# Fitting a helical minibinder to thymidine kinase

A site that mixes hydrophobic and charged side chains poses a double problem: a binder must cover the oily surface closely without stranding charges away from water. Thymidine kinase from Gammaproteobacteria presented such a site, spread over helices, strands and loops, to a 66-residue minibinder.

Target sequence: MAKLYYFTSTMNAGKTTQLLQFNYNCIKKNINTLTFISTLKNKKNCIRSRVGLKNLAIPINNKINIYKYIEKYKHMTKYIFIDEVQFLTKKQIYEIITIVDKLKINVITYGLKTDFKLKLFTASKYLISLSDKIFEIEALCKCGKKAIANARINKFGKKITQGKQINLNKKIYIPTCRYHYFNFIDKKK

Starting binder: DRDDEIRRQLQMGFGALEILLDDADSRGEMRALVARVRARLRRLAAGSPYARYVEDYFDKAEAAVQ

The two are predicted to dock like this:
């Protein structure tokens, strides 16, 4: 029976590589897969990287009906991977449920649980509620304890708590434990 | 940090094994998957603080799929 899996993390580094390794293992079992990356950017180009060397993730935005898109490939795939899943809408999470339950395709999702204010992303809330299995990929605070937060800093190294939930600049985020989130030590220049 | 990267890759590998075992059609396939993933993660963890943990994990996993 197909299942929905949710890999949750407080850190974004290395996720694409880790998902490619998982896809490779599936391919070695002679299993066809599709990989997606959720994005809020308007993209004229699909992911363009040094990609002649690696598998590409298909970008999807928060407007696409994922069920309709996947339905035309239902005979060709057993596993679907979705990176940056926190950017999907509630509607799209339920489309994923329909893919699992009606099309009998396993869906593996990866993304952040909470934003820089410690609030759940909408998609992450529903993935916690609806997934058959949840895996936590641990990141560490600089103090060595488990990170549970992703603090956003400004260009001066100070923690900020105002602003839009979503900012795609990964260089402005620092993983922290709960203590160091609420007792954040500003970074020096 | 190299150890942090190894830990994350091991966590993904353990998750991947669980998913693959959920989809396995026979105990023979389960044993082959456990052995294959064990070999991969053993190499990944070699020389790291996690090497003992990986062996303990797979000793239990191999026993469970016998």
């Amino acid at each position: 029976m197909a299942k929905l899996y949710y890999f949750t993390s407080t850190m974004n580094a290395g996720k694409t590589t880790q998902l490619l390794q998982f896809n490779y293992n599936c391919i070695k079992k002679n299993i066809n897969t599709l990989t997606f990356i959720s994005t809020l950017k308007n993209k004229k180009n699909c992911i363009r990287s040094r990609v002649g060397l690696k598998n590409l993730a298909i970008p999807i935005n928060n407007k696409i009906n994922i069920y309709k898109y996947i339905e035309k490939y239902k005979h060709m795939t057993k596993y679907i991977f979705i990176d940056e899943v926190q950017f999907l809408t509630k509607k799209q999470i339920y489309e994923i449920i329909t893919i699992v339950d009606k099309l009998k395709i396993n869906v593996i999702t990866y993304g952040l649980k909470t934003d820089f204010k410690l609030k759940l992303f909408t998609a992450s809330k529903y993935l916690i509620s609806l997934s058959d299995k949840i895996f936590e990929i641990e990141a560490l605070c600089k103090c060595g304890k488990k990170a549970i937060a992703n603090a956003r800093i400004n260009k001066f190294g100070k923690k900020i708590t105002q602003g839009k939930q979503i900012n795609l600049n990964k260089k402005i985020y620092i993983p922290t434990c709960r203590y160091h989130y609420f007792n954040f030590i500003d970074k020096k220049k | 940090d190299r150890d942090d990267e190894i830990r994350r890759q091991l966590q993904m590998g353990f998750g991947a094994l669980e998913i693959l075992l959920d989809d396995a059609d026979s105990r023979g396939e389960m044993r082959a998957l456990v052995a294959r993933v064990r070999a991969r993660l053993r190499r990944l963890a070699a020389g790291s603080p996690y090497a003992r943990y990986v062996e303990d994990y797979f000793d239990k996993a191999e026993a469970a799929v016998q």

Each round made swaps in the working design, the best binder so far. All structures and changes in binding were computed, not measured.

## Round 1: Q11R and L20V

In the binder's first helix, Q11 lay against target I137 and hydrogen-bonded to the E138 backbone, while L20 grazed target C26 and K29. Together, Q11R and L20V greatly weakened predicted binding. No reliable placement emerged, perhaps because the longer arginine could not reproduce glutamine's hydrogen bond.

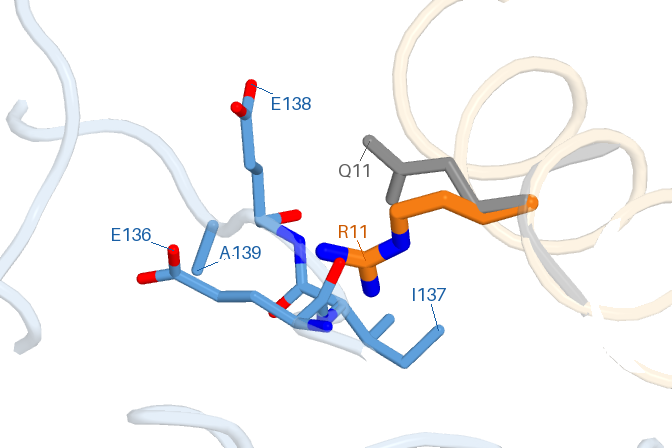
Q11R overlaid on the earlier pose, with the old side chain gray, the new orange, and target residues, including I137 and E138, blue. These views use one predicted model apiece and draw its polar contacts as dashes; only those that persist from model to model count as bonds in the text.

## Round 2: R8Q and A16K

Binder R8 rested on target I137, and binder A16 on target F22. Against the working design, R8Q with A16K was predicted to be far weaker. The binder's position became uncertain; burying lysine's charge against a hydrophobic surface may have been costly.

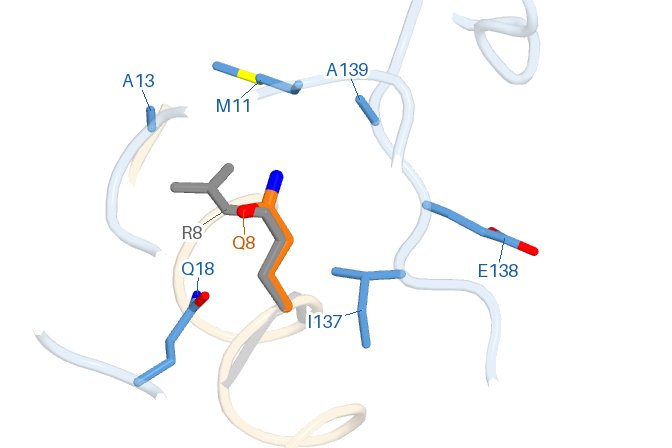
R8Q overlaid on the earlier pose, near target A13 and I137.

## Round 3: E18P and I19A

Binder E18 paired with target K133 and touched F135, while binder I19 nestled among target Y5, F7, F22, I108 and F135. E18P with I19A seemed to diminish modelled affinity sharply, leaving no dependable complex. Either could explain this: proline disrupts helices, and alanine fills little hydrophobic space.

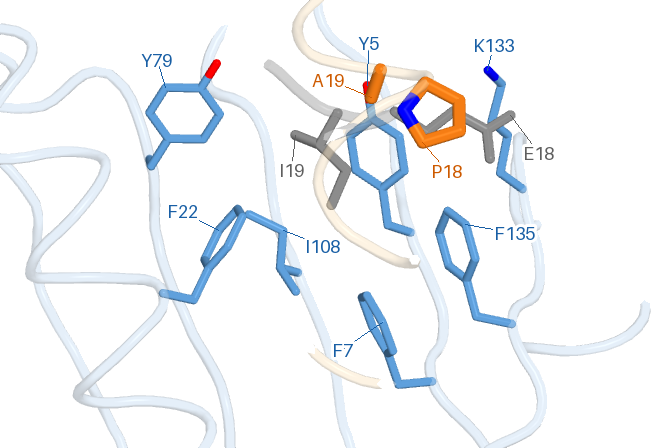
E18P and I19A overlaid on the earlier pose, near target F7, K133 and F135.

## Round 4: G15T and E29I

Binder G15 skimmed target F7 and F135; E29, on the binder's second helix, had no steady partner. With G15T and E29I, the modelled complex seemed far more loosely bound. Its geometry was unresolved, possibly because threonine needed room that glycine had not.

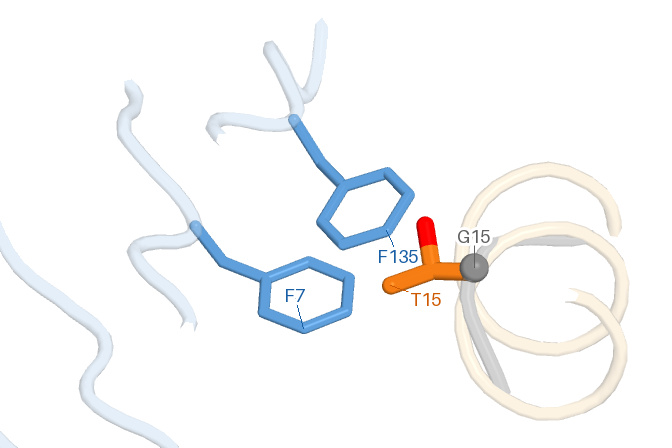
G15T overlaid on the earlier pose, beside target F7 and F135.

## Round 5: M12L and V37G

Binder M12 touched target F7, Q18, Y110 and I137, whereas binder V37 made no lasting contact. M12L with V37G likely made a tighter binder, by prediction, and both swaps entered the working design.

L12 kept target F7 and I137 and reached T16, L19 and L20. Binder A16, L17 and L33 gained target Y24, I27 and K28, respectively, while G37 only brushed target I27. Branched leucine may have seated the binder better against the target helix, although neither swap was tested alone.

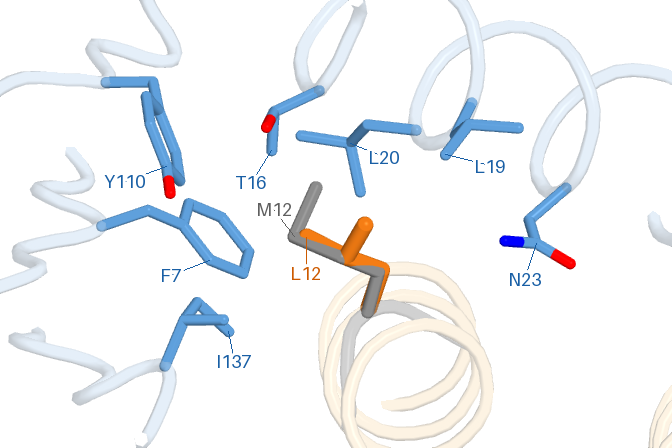
M12L among target F7, T16, L19, L20 and I137.

## Round 6: R8A and L17W

Binder R8 leaned on target I137, and binder L17 on target I27. In simulations, the R8A/L17W variant bound much less favorably than the working design. The binder shifted: A8 scarcely reached the target, W17 found no steady partner, and binder E18 and D22 lost target K133. The original side chains may have held the helix in register.

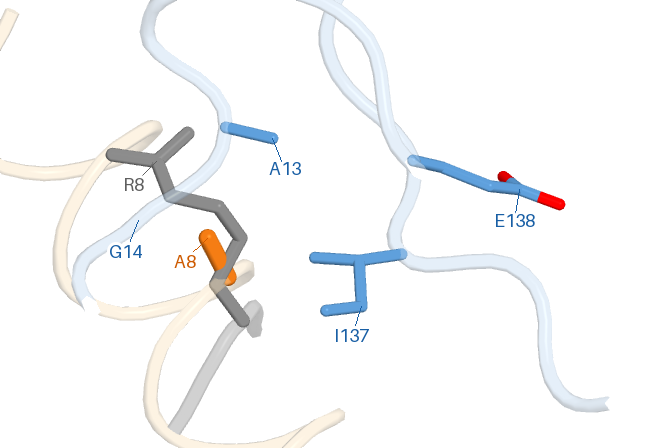
R8A near target A13, I137 and E138.

## Round 7: D4Q and A16I

Binder D4 touched target L140, and binder A16 touched target Y24. D4Q with A16I improved predicted binding, and both were carried forward.

Q4 still touched L140, while I16 spanned target L20, N23 and Y24. Binder R7 traded its hydrogen bond to the target E138 backbone for a salt bridge with that residue. Binder Q9 and L20 gained target L19 and Y79, respectively, though binder L12 lost target F7. Isoleucine plausibly filled space that alanine had left empty, but Q4 may also have contributed.

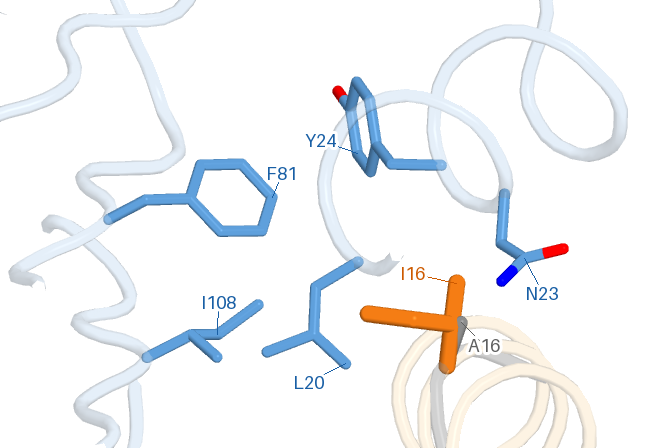
A16I beside target L20, N23 and Y24.

## Round 8: Q9F and M30A

Binder Q9 lay on target L19; binder M30 had no stable target contact. Compared with the working design, Q9F with M30A gave far weaker computed binding and no trustworthy arrangement. The rigid ring may have fitted poorly, or losing methionine may have loosened the binder's own fold.

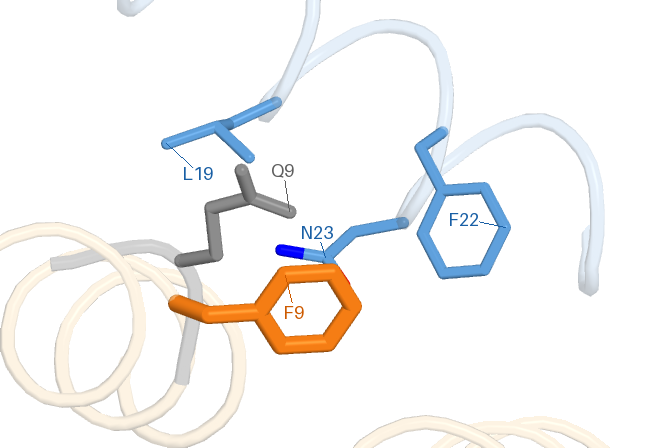
Q9F near target L19, F22 and N23.

## Round 9: E18Q and I19W

Binder E18 formed a salt bridge with target K133, and binder I19 sat on the target's strands at Y5, F7, I108 and F135. E18Q with I19W appeared to cut predicted affinity severely. No clear binding mode remained, plausibly because a charge pair vanished as tryptophan crowded the strands.

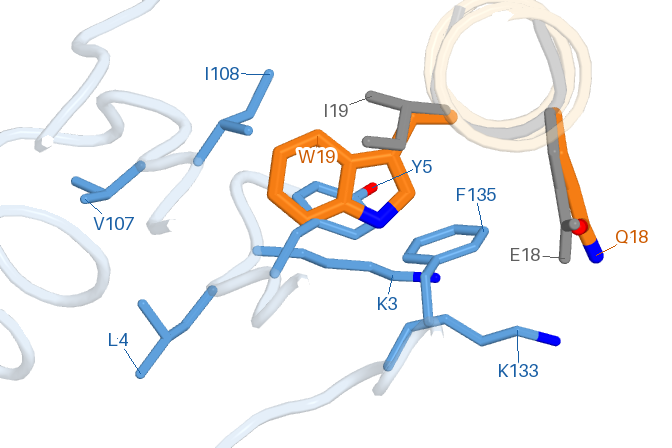
E18Q and I19W overlaid on the earlier pose, near target Y5, K133 and F135.

## Round 10: Q11Y and I19W

Binder Q11 hydrogen-bonded to the target E138 backbone, and binder I19 covered the hydrophobic strand patch. With Q11Y and I19W, the computed complex seemed much looser and lacked a credible geometry. This second loss with tryptophan suggested a size limit at position 19, though tyrosine could also have broken the hydrogen bond.

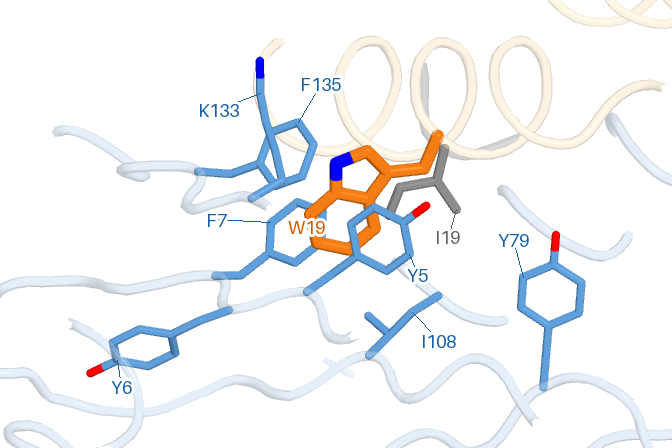
I19W overlaid on the earlier pose, among target Y5, F7, I108 and F135.

## Round 11: Q9L and L12K

Binder Q9 touched target L19, and binder L12 contacted target T16, L19, L20 and I137. Q9L with L12K was expected to make a looser binder than the working design.

L9 kept its contact. K12 hydrogen-bonded to target T16 but lost L19, and binder R8 lost its own bond to T16. Lysine's carbon chain probably replaced leucine only in part, while bringing charge into oily surroundings.

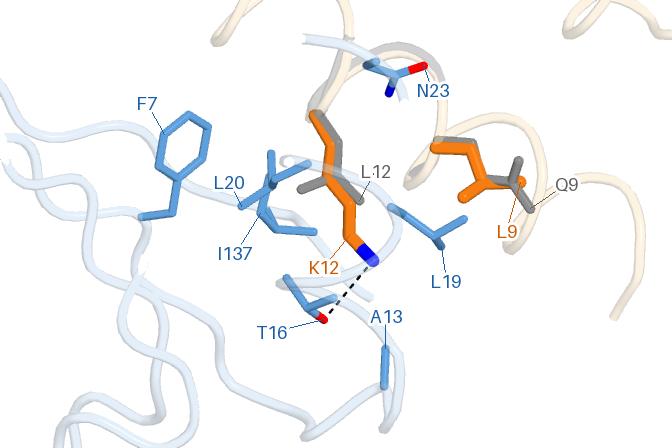
Q9L and L12K near target T16, L19, L20 and I137.

## Round 12: L20A and E29R

Binder L20 fitted among target Y24, I27, K28 and Y79, and binder E29 now paired with target K28. The simulated L20A/E29R variant bound far less favorably. A20 only grazed I27 and K28, and R29 held no partner, so lost packing and a lost salt bridge probably both mattered.

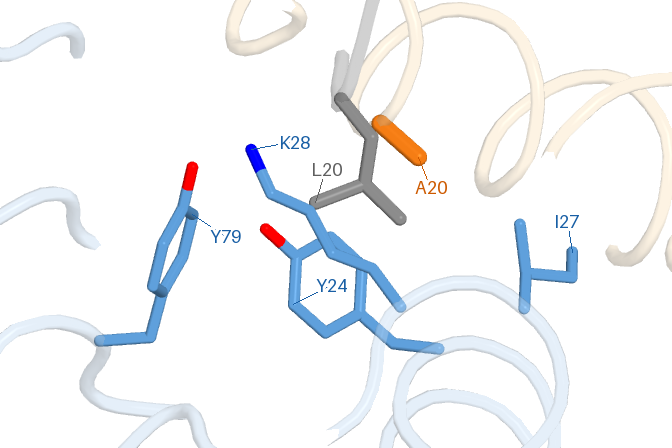
L20A facing target Y24, I27, K28 and Y79.

## Round 13: Q4D and L20S

Binder Q4 touched target L140, and binder L20 occupied the patch around target Y24. Q4D with L20S weakened predicted binding greatly, and the binder could not be placed reliably. Earlier designs had accommodated D4, so suspicion fell on small, polar serine.

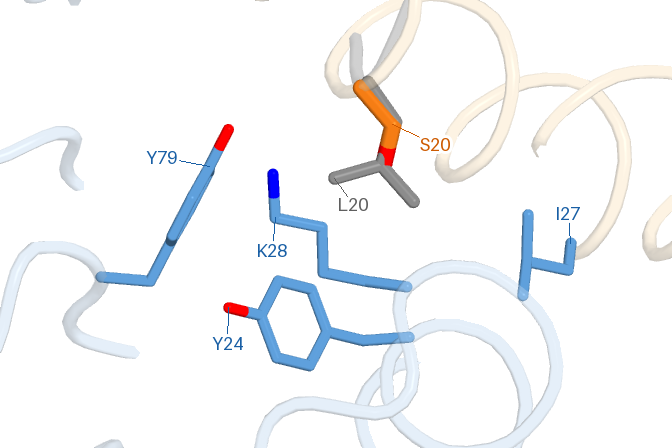
L20S overlaid on the earlier pose, near target Y24, I27 and Y79.

## Round 14: R7H and I19F

Binder R7 paired with target E138, and binder I19 lay on the strand patch. Relative to the working design, R7H with I19F was computed to be much weaker, with no well-defined complex. Short, mostly neutral histidine probably forfeited the salt bridge, and phenylalanine may have been too bulky.

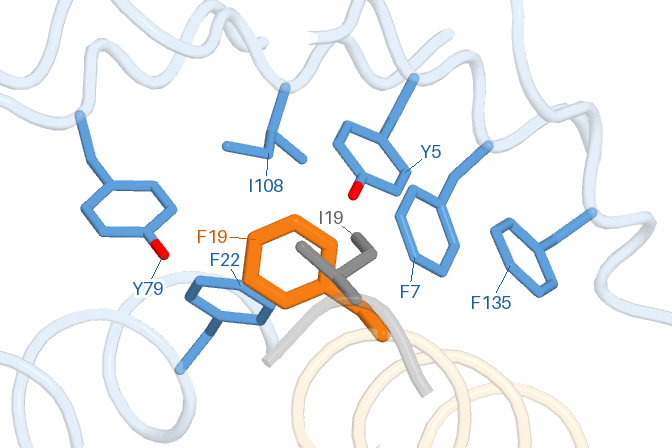
I19F among target Y5, F7, I108 and F135.

## Round 15: R7K and Q9I

Binder R7 made its salt bridge to target E138, and binder Q9 touched target L19. R7K with Q9I seemed to leave predicted affinity about intact, and the working design stayed unchanged. K7 retained the bridge and I9 the contact, suggesting that lysine's charge could stand in for arginine's.

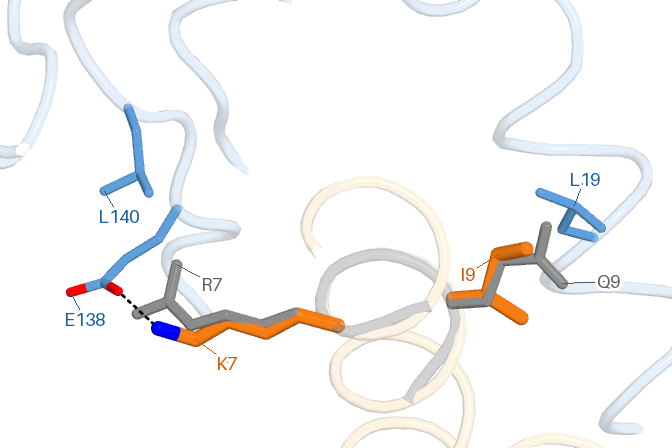
R7K and Q9I near target L19, E138 and L140.

## Round 16: L17M and D22R

Binder L17 touched target I27, and binder D22 paired with target K3. With L17M and D22R, the modelled complex seemed far more loosely bound. No convincing placement survived; the charge reversal probably turned attraction to K3 into repulsion.

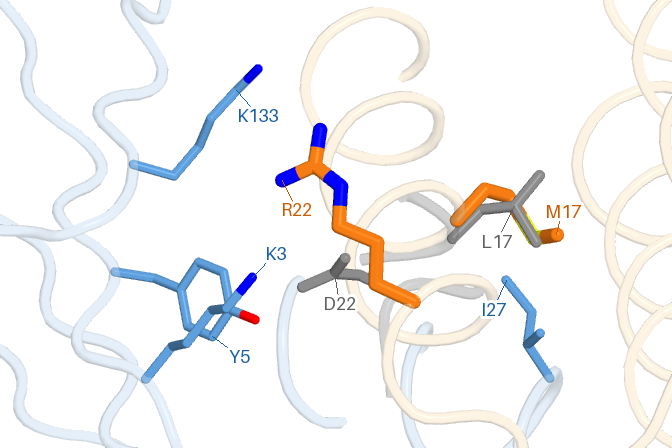
L17M and D22R overlaid on the earlier pose, near target K3, I27 and K133.

## Round 17: D23S and R36F

Binder D23 hydrogen-bonded to target Y79. Binder R36 bonded to the target I27 backbone, though close to the like charge of K29. D23S with R36F likely made a much looser binder, according to the prediction.

S23 kept its hydrogen bond, and F36 rested on target C26 and I27, but binder L17 lost I27. Giving up the backbone bond may have outweighed any relief from repulsion.

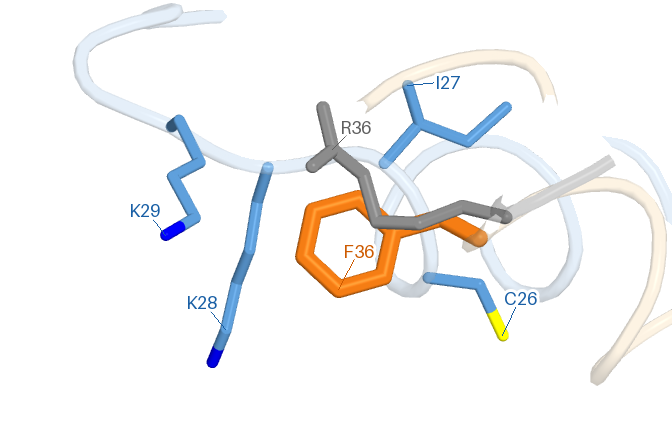
R36F beside target C26, I27 and K29.

## Round 18: L12V and D23E

Binder L12 bridged the target helix and I137, while binder D23 bonded to target Y79. In simulations, the L12V/D23E variant bound far less favorably, with no settled orientation. Valine may have been too short, or glutamate too long, but no reliable contacts distinguished these explanations.

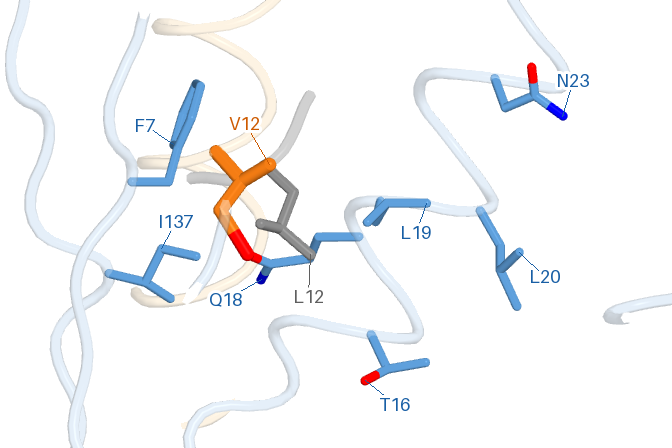
L12V among target T16, L19, L20 and I137.

## What the target wants from a binder

The best design came from round 7 and carried D4Q, M12L, A16I and V37G. It was predicted to bind far better than the start, with a confidently modelled interface.

Final binder: DRDQEIRRQLQLGFGILEILLDDADSRGEMRALVARGRARLRRLAAGSPYARYVEDYFDKAEAAVQ

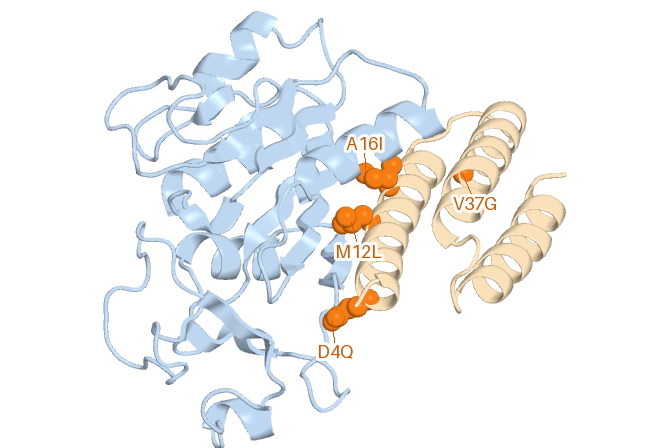
The final complex, with the target pale blue, the binder pale orange, and side chains changed from the start as orange spheres.

Because swaps came in pairs, preferences at single positions remained inferences. The predictions favored medium-sized aliphatic side chains along the binder's first helix: L12, I16, L17 and L20 against the target helix, and I19 on the strands.

Around this core, they favored a positive binder residue 7 for target E138, and acidic binder residues 18, 22 and 29 for target K133, K3 and K28. Binder R8, Q11, D23 and R36 supplied hydrogen bonds.

The predictions disfavored binders with aromatic rings at 9, 17 or 19, lysine at 12 or 16, smaller side chains at 12, 19 or 20, threonine at 15, proline within the first helix, or reversed charges facing the target's lysines.